# A nanobody against a spider dUTPase, change by change

The surface covered by this nanobody was a patch of strands and loops on deoxyuridine 5'-triphosphate nucleotidohydrolase (dUTPase) from the spider Araneus ventricosus. A glycine-rich loop ran into a hydrophobic strand, with charged and polar side chains on either side. Every structure and binding outcome described here came from computation, and none from measurement.

Target sequence: MSPAPLQVDYELTQPFAVAPTVFDGESPGIDFYYPKNGIGLVIEDGRQVTINTHVIVRLSKGMVGVLMDKSSVVTHKGLKVEAGLIDTGYRGEISVVLSNLSGAQKTIKPEEPIAQMFLHVAHHHTLRKVDKIAADTNRGTRGFGTEQSVNRNNANELKKCEIL

Starting nanobody: QVQLVESGGGLVQAGGSLRLSCVVSGSTIGGYAMGWYRQAPGKQRELVAAIYSNGDTYYVDSVKGRFTISKDNAKKTVYLQMNSLKPEDTADYFCNLNRVSRGYIDVWGQGTQVTVSS

Computed backbone of the complex, before any changes:
Amino acid sequence: MSPAPLQVDYELTQPFAVAPTVFDGESPGIDFYYPKNGIGLVIEDGRQVTINTHVIVRLSKGMVGVLMDKSSVVTHKGLKVEAGLIDTGYRGEISVVLSNLSGAQKTIKPEEPIAQMFLHVAHHHTLRKVDKIAADTNRGTRGFGTEQSVNRNNANELKKCEIL
Amino acid sequence: QVQLVESGGGLVQAGGSLRLSCVVSGSTIGGYAMGWYRQAPGKQRELVAAIYSNGDTYYVDSVKGRFTISKDNAKKTVYLQMNSLKPEDTADYFCNLNRVSRGYIDVWGQGTQVTVSS
């Protein structure tokens, strides 16, 4: 059974802000856009910009927002969204940080999508320092696609299954 | 030392046309976002139209179909063709260029007045 949709309230703090949207009402991403207060930007390769959307959100209790790449922004323009956690209680304007990693000069126009925000349940945590964490799981110390660094007694079987 | 000089403003009757020019000195224009803003008395400056290094354009809704932005890289000039002018188009018109490079480059002209009589 699907949960009921959570409500996100939003405010446009300026008349030139572009309202965020949710595609078809079933998509989990909330799209954010470049505002209409300027002609846009031409960004050289390797440069970073911060774009104030002039949008404030109110997330439901227990939720945080994660700003993420939109495929149309990454795939078509080579622009990467940086640094994107939005705390439940954050009431400032949402800003999007974009890096041009494409190898060429790129443009962003008014009303273009620049990022999406995914909602995530926020669990509160306490931290406890321990002396040692055992590597006693199937994953062990293996990370970043290193299938050959399996901490098991069956290393010969992994050689037979290695795929490059 | 990049400078922008607008021209082509003036008095015109409603329904008429004007062509604004923005001549850039001290730089080429091909690698910039360039555009036009306007400001009526007592109002905030607003975007009108933009043209980008890749040739794309943008227009605000109130001028779509009536205004056309273009550029000539060789002449270092950006144009705004304004057709079917209305009294609401009366404003100071400003040219702007920008680029994010080692720093943010953002240069403005002094403006040219457009007055549309009813």

Residues are numbered sequentially along each chain, without an antibody numbering scheme.

In the starting model, binder residues A33, Y37, L47, A50 and Y52 gathered around the target's I39. The binder's CDR3 loop ran beside target residues G40 to E44, while CDR2 faced target Q105, T107 and K109 to E111. All changes were made in the binder, and each variant was compared with the parent sequence, meaning the best design up to that point.

## Y32T and D56Y

Binder Y32, in CDR1, only grazed target V42, while D56, in CDR2, formed a salt bridge with target K109. In the presence of Y32T and D56Y, predicted binding appeared greatly diminished, and the pair was discarded.

The variant had no reliable docked structure. Tyrosine could not supply the charge that complemented K109, and threonine may have supported CDR1 less well than an aromatic ring, but the two effects could not be separated.

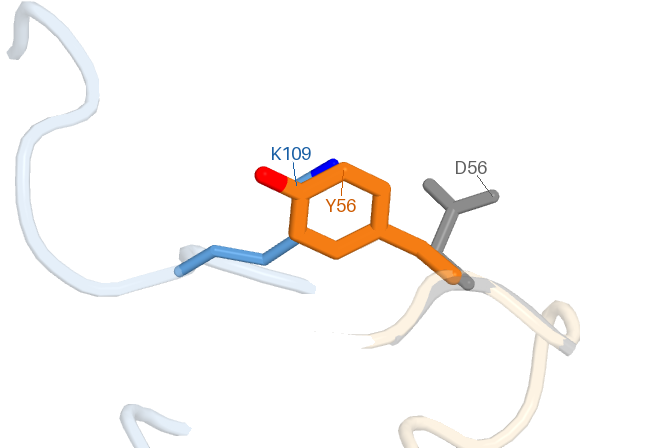
D56Y is shown near target K109, with the old side chain gray, the new one orange and target residues blue. In every panel, a dashed line is a polar contact in that particular model; the discussion ignores those that don't recur across predictions.

## G31I and G35L

The backbone of binder G31 made a hydrogen bond to target Q105, and G35 lay just within reach of target I39. Following G31I and G35L, the binder was expected to bind far less tightly, so the parent sequence was retained.

No dependable binding position emerged. Both changes put a bulky side chain where there had been none, so crowding at either site was a plausible cause.

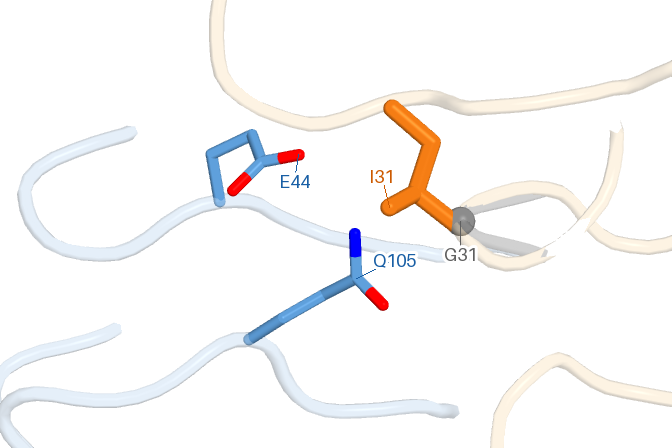
G31I is shown with target E44 and Q105.

## G31A

This variant added only a methyl group at binder G31, whose backbone bonded to target Q105. On evaluation, its predicted binding was about as strong as that of the parent sequence, which stayed in place.

A31 lost the hydrogen bond and merely brushed target V42 and Q105. Binder R99 gained a hydrogen bond to Q105 but stopped packing against V42. The position evidently had room for alanine, and the gains and losses may have cancelled.

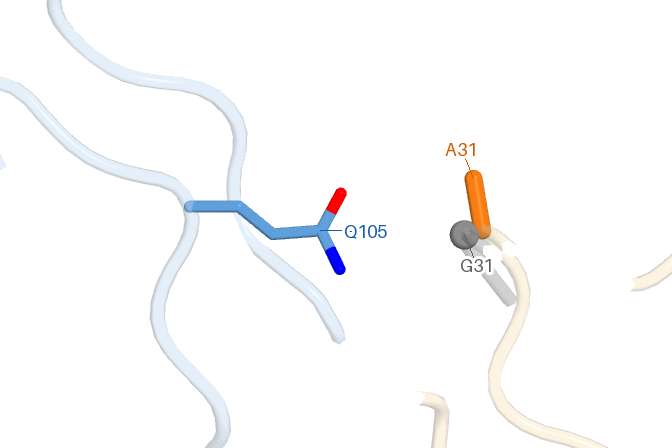
G31A is shown beside target Q105.

## D56R and N98Q

Binder D56 paired with target K109, and N98, in CDR3, made a hydrogen bond to the backbone of target G40. With D56R and N98Q present, modelled binding was much weaker, and neither change was kept.

The complex could not be modelled with confidence. Arginine would have set a positive charge beside a lysine, and the extra methylene of glutamine could have carried the amide past its backbone partner. Either might account for the loss.

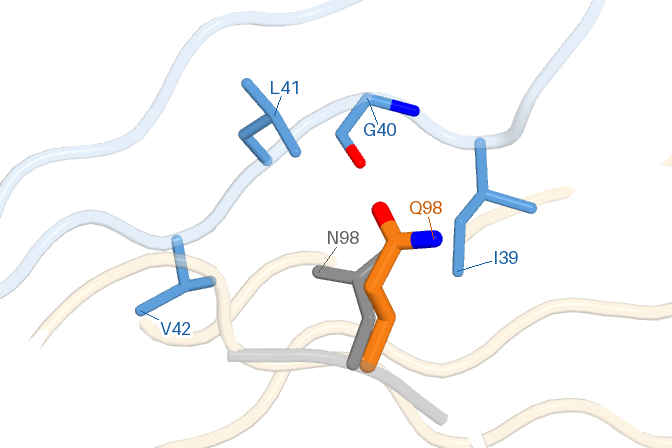
N98Q is shown with target I39, G40, L41 and V42.

## A33G and Y52R

Binder A33 rested against target I39 and V42. Binder Y52 made a hydrogen bond to the backbone of I39 and packed against I39, T107 and K109. After A33G and Y52R, the binder was predicted to hold the target far less tightly, and the variant was dropped.

Its placement on the target was uncertain. Together the changes removed a methyl group and an aromatic ring from around I39 and brought a positive charge near K109, probably a poor exchange on both fronts.

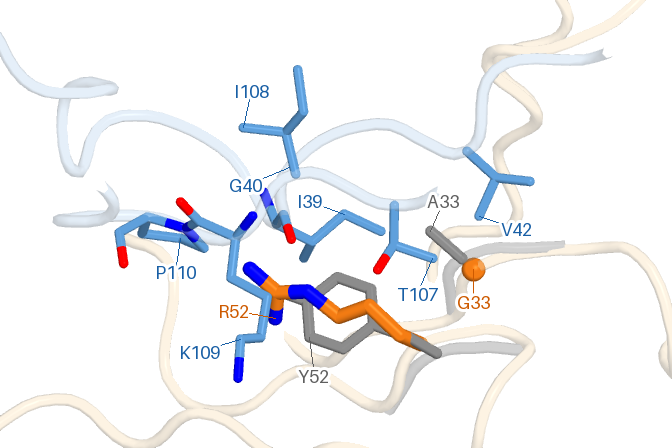
Y52R and A33G are shown with target residues including I39, V42, T107 and K109.

## G31D and Y32H

These changes altered adjacent CDR1 residues: G31, with its backbone bond to target Q105, and Y32, at the edge of target V42. The variant was computed to bind much more weakly than the parent sequence and was set aside.

No trustworthy pose was found. An added charge and a smaller, more polar ring may have disturbed the loop, but the sparse original contacts did not explain so large a loss.

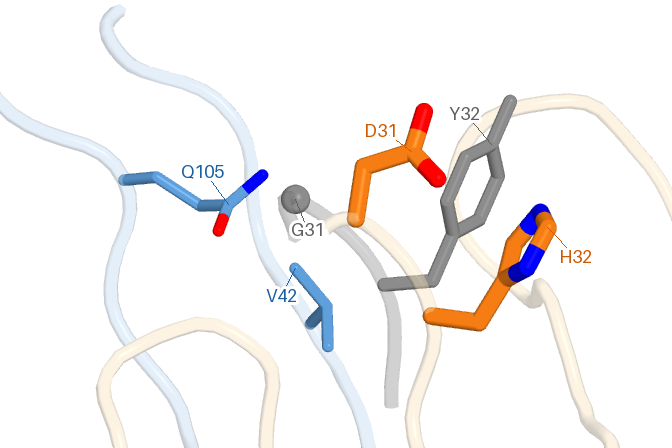
G31D and Y32H are shown with target V42 and Q105.

## G31S and R99Y

Binder G31 bonded through its backbone to target Q105, while R99 lay against target V42 and E44 and formed a salt bridge with E44. In the presence of G31S and R99Y, predicted binding appeared diminished, and the parent sequence remained.

S31 made only glancing contact with V42 and Q105. Y99 preserved the packing and made a hydrogen bond to E44, while binder A33 lost its contact with V42. A neutral hydroxyl was probably a weaker partner for glutamate than arginine had been, although serine may have contributed to the loss.

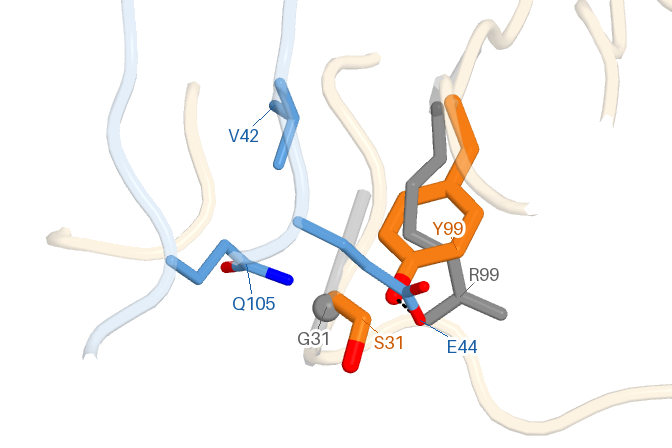
R99Y and G31S are shown with target V42, E44 and Q105.

## A33V and V100L

Binder A33 touched target I39 and V42. Binder V100 formed backbone-to-backbone hydrogen bonds with target V42 and E44, and its side chain packed against I43 and V49. Following A33V and V100L, the binder was expected to bind far less tightly, and both changes were rejected.

The model gave no secure binding position. Backbone pairing needs the chains to approach closely, so enlarging either side chain could have held them apart despite adding hydrophobic surface.

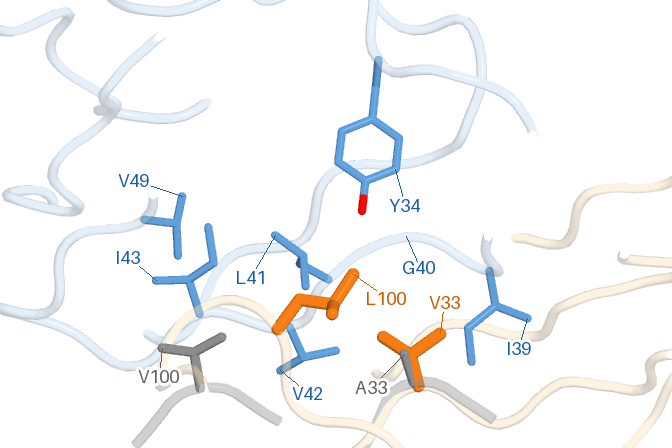
V100L and A33V are shown with target residues including I39, V42, I43 and V49.

## S53A and D56Y

In CDR2, binder S53 made a hydrogen bond to target Q105, and D56 made the salt bridge to target K109. Evaluation of S53A with D56Y predicted much weaker binding, leaving the parent sequence unchanged.

The docking was again unreliable. Losing both a hydroxyl and a carboxylate may have left CDR2 poorly anchored. D56Y had now appeared in two unfavorable pairs, but never alone.

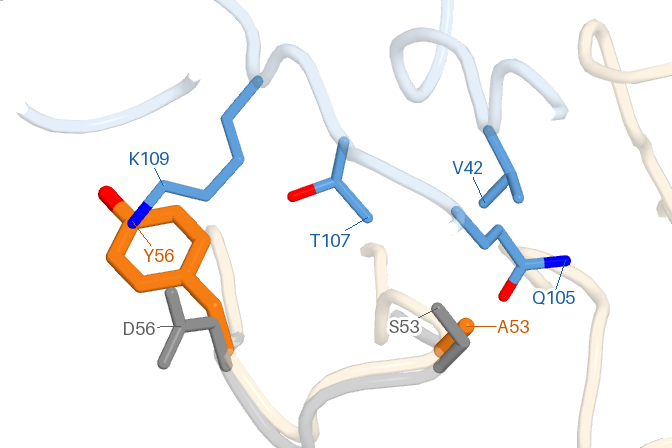
D56Y and S53A are shown with target V42, Q105, T107 and K109.

## G31A and R102K

Here the change at binder G31, the backbone partner of target Q105, was combined with one at R102, whose positive charge sat close to that of target R47. With G31A and R102K present, predicted binding appeared enhanced, and this variant became the parent sequence.

K102 packed against R47, and A31 lightly touched V42 and Q105. Binder R99 gained a hydrogen bond to Q105, and S101 gained one to target E44. Since G31A alone had been neutral, R102K was the likely source of the gain, at least alongside alanine. Lysine is also positive, but its slimmer, flexible chain may have allowed contact while keeping the charges apart.

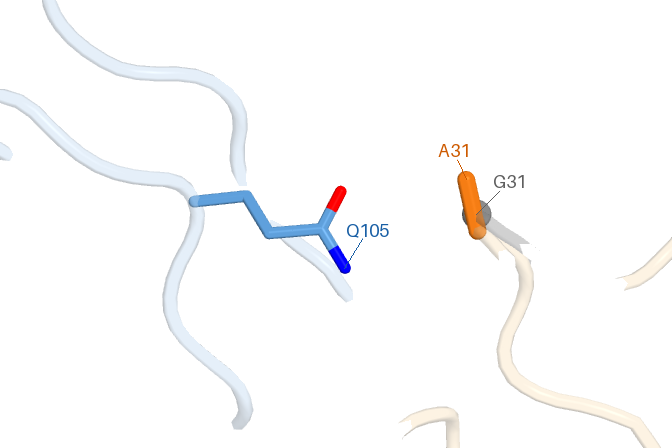
G31A is shown next to target Q105.

## Y104I and I105Y

Binder Y104 packed against target L41, whereas its neighbor I105 had no persistent contact with the target. After Y104I and I105Y exchanged these side chains, the binder was predicted to bind far less tightly, and the exchange was not kept.

Neither new residue held a stable contact. Binder R99 also lost its packing and salt bridge with target E44, and binder L47 lost contact with target G38. Moving the ring away from L41 may have unsettled CDR3 as a whole.

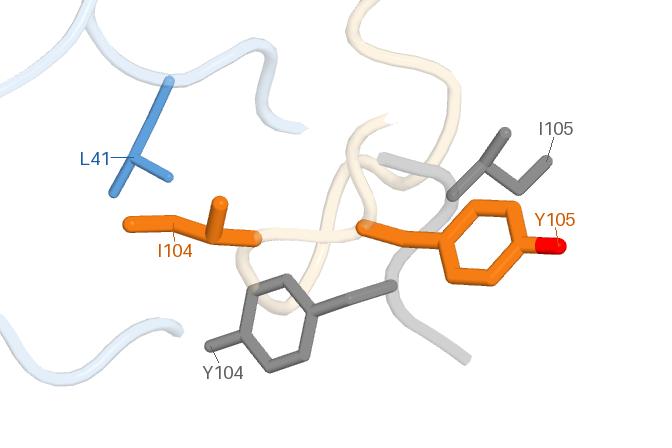
Y104I and I105Y are shown with target L41.

## G35D and Y52W

Binder G35 grazed target I39, while Y52 bonded to the I39 backbone and lay against I39, T107 and K109. The variant carrying G35D and Y52W was computed to bind much more weakly than the parent sequence and was discarded.

No convincing complex was obtained. Aspartate would have placed a charge near hydrophobic I39, and tryptophan, though aromatic, is larger than tyrosine and lacks its hydroxyl. Either mismatch could have been responsible.

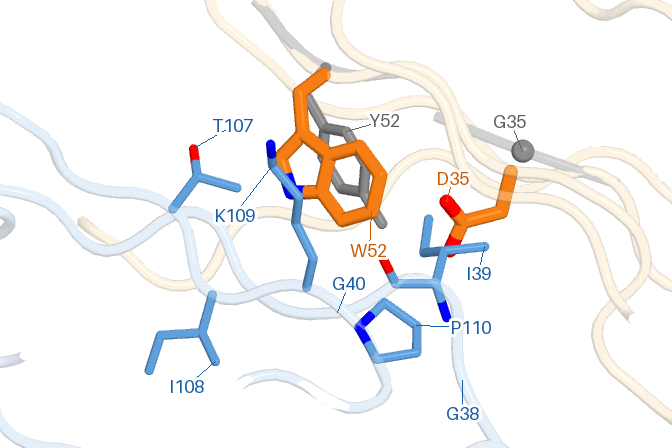
Y52W and G35D are shown with target residues including I39, T107 and K109.

## N54D

Binder N54, in CDR2, had no lasting contact with the target. In the presence of N54D, predicted binding appeared enhanced, and the change was carried into the parent sequence.

D54 formed a salt bridge with target K109, joining binder D56, and the backbone of binder A31 gained a hydrogen bond to target Q105. Aspartate has nearly the shape of asparagine, so it probably added attraction to the lysine with little need for repacking. As a lone change, it could be credited directly.

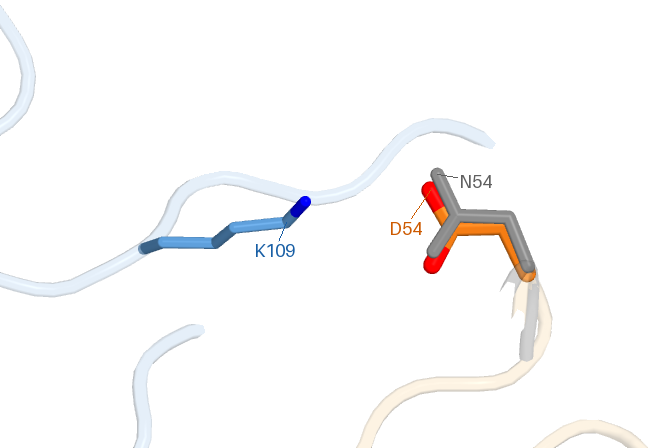
N54D is shown with target K109.

## R99N and V100I

Binder R99 packed against target V42 and E44, paired with the charge of E44 and bonded to Q105. Binder V100 paired with the backbone of V42 and E44 and touched target R47 and V49. Following R99N and V100I, the binder was expected to bind far less tightly, and the variant was abandoned.

N99 made no consistent contact, and I100 lost the backbone pairing and rested on target L41 instead. Binder N98 lost its hydrogen bonds to the backbone of G40 and V42, and S101 no longer packed against E44. CDR3 seemed to have slipped along the strand, perhaps through the loss of arginine's reach and charge, the extra bulk of isoleucine, or both.

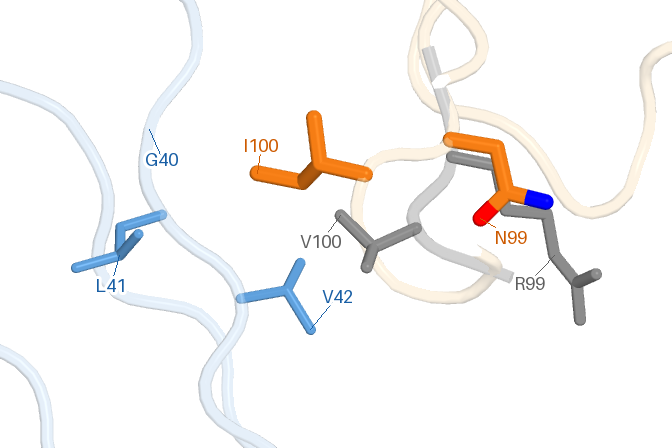
V100I and R99N are shown with target G40, L41 and V42.

## I29L and M34L

In CDR1, binder I29 had no regular contact with the target, and M34 only skimmed target I39. On evaluation, the variant with I29L and M34L was predicted to bind more strongly, and it became the parent sequence.

The leucines engaged the target no more than their predecessors had. The backbone hydrogen bond to target Q105 moved from binder A31 to G30, and V100 lost contact with target V49. These contacts did not explain the gain, which may have come from altered packing beneath CDR1 and could not be assigned to either change.

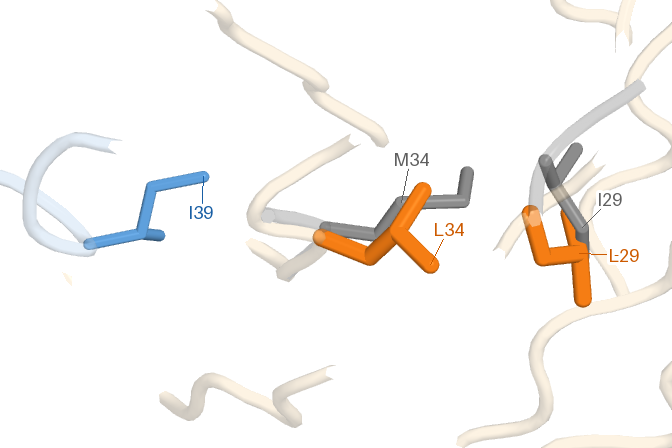
M34L and I29L are shown with target I39.

## Y32L and Y58Q

Binder Y32 lay at the fringe of target V42, while Y58 packed against target P110 and E111 and made a hydrogen bond to E111. With Y32L and Y58Q present, modelled binding appeared diminished, and the parent sequence was retained.

L32 had no stable contact, and Q58 kept only the packing against P110. Binder Y52 shifted its hydrogen bond from the backbone of target I39 to G40, which it now packed against, and A33 lost contact with I39. The bond to Q105 returned from binder G30 to A31. The loss of one or both rings probably loosened the fit around I39.

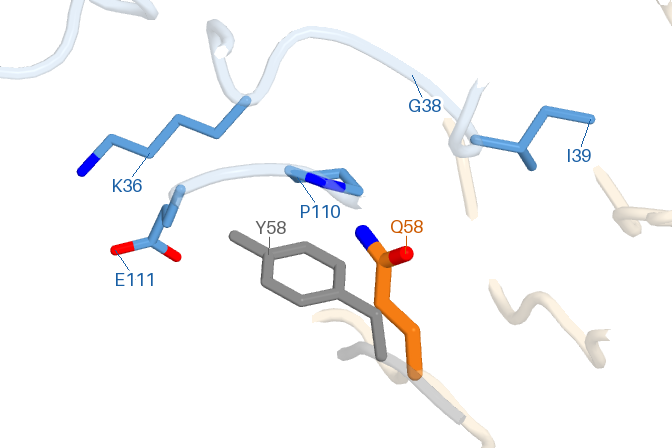
Y58Q is shown with target residues including I39, P110 and E111.

## D56Y and K102L

Binder D56 both packed against target K109 and formed a salt bridge with it, while K102 lay against target R47. After D56Y and K102L, the binder was predicted to bind less tightly, and neither change was adopted.

Y56 and L102 preserved the packing, but the salt bridge from position 56 was gone. Binder N98 gained contact with target I39 and lost its hydrogen bond to the V42 backbone. Tyrosine could therefore be accommodated in this parent sequence, and the missing charge was a likely cost, though leucine's part remained unresolved.

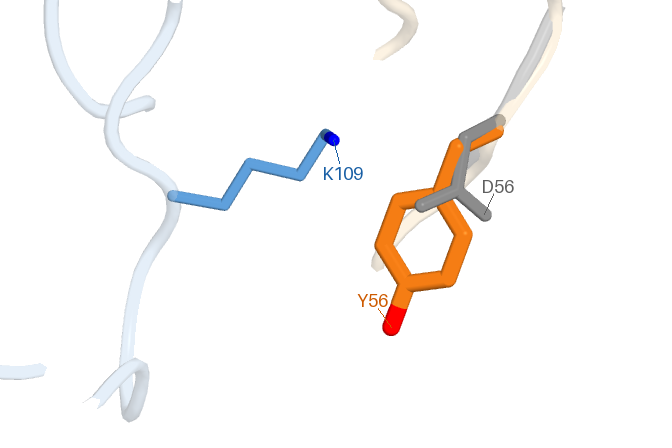
D56Y is shown beside target K109.

## A31S and D56P

Binder A31 brushed target V42 and Q105, and D56 met target K109 through packing and charge. The variant with A31S and D56P was computed to bind more weakly than the parent sequence and was not kept.

S31 gained no new contact, and P56 lay against K109 without a salt bridge. Every variant lacking D56 had fared worse, which suggested that its charge mattered, although each carried a second change. Proline may also have constrained the CDR2 backbone.

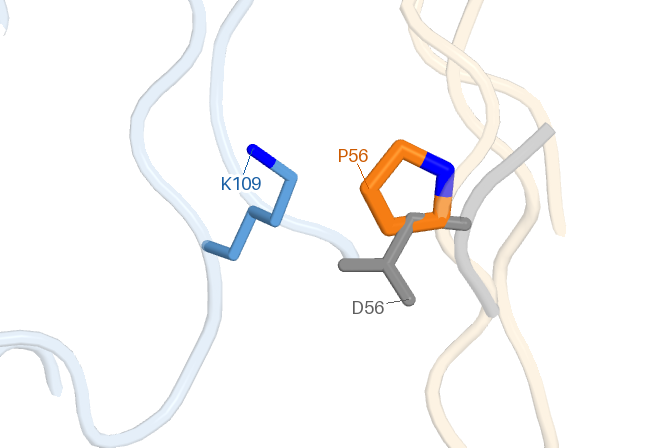
D56P is shown with target K109.

## The resulting design

The best design carried I29L, G31A, M34L, N54D and R102K. It was predicted to bind far more strongly than the starting nanobody, and its interface was modelled with confidence.

Final sequence: QVQLVESGGGLVQAGGSLRLSCVVSGSTLGAYALGWYRQAPGKQRELVAAIYSDGDTYYVDSVKGRFTISKDNAKKTVYLQMNSLKPEDTADYFCNLNRVSKGYIDVWGQGTQVTVSS

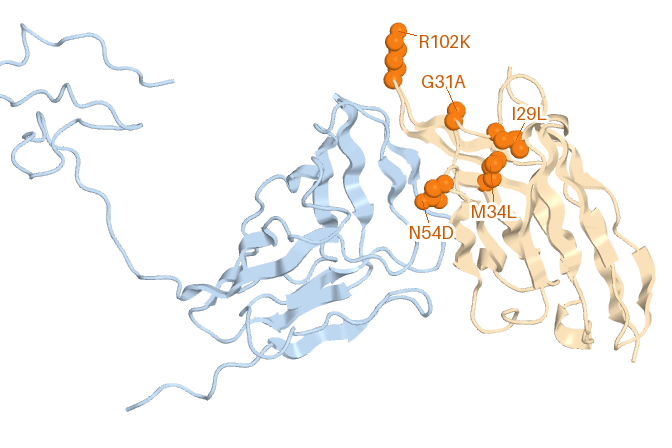
The whole final complex is shown with the target pale blue, the binder pale orange and side chains that differ from the start as orange spheres.

## What the target wanted from a binder

The predictions favored a close fit around target I39, formed by small binder residues at A33, G35 and A50 and larger ones at Y37, L47 and Y52. Along target G40 to E44, they favored a CDR3 with N98 bonding to the backbone, a compact V100 pairing with the strand, R99 and S101 meeting E44, and Y104 covering L41.

At the edges, the models preferred aspartates at binder positions 54 and 56 for target K109, and tyrosine at 58 for P110 and E111. Lysine appeared preferable to arginine at 102, beside target R47. In CDR1, glycine or alanine suited position 31, tyrosine was best left at 32, and leucines at 29 and 34 helped as a pair.

The predictions argued against added bulk or charge around I39, larger side chains at binder 98 and 100, and removal of the charges facing K109 and E44 or the tyrosines at 52, 58 and 104. Because these warnings came from paired changes, they were firmer for each combination than for any single residue.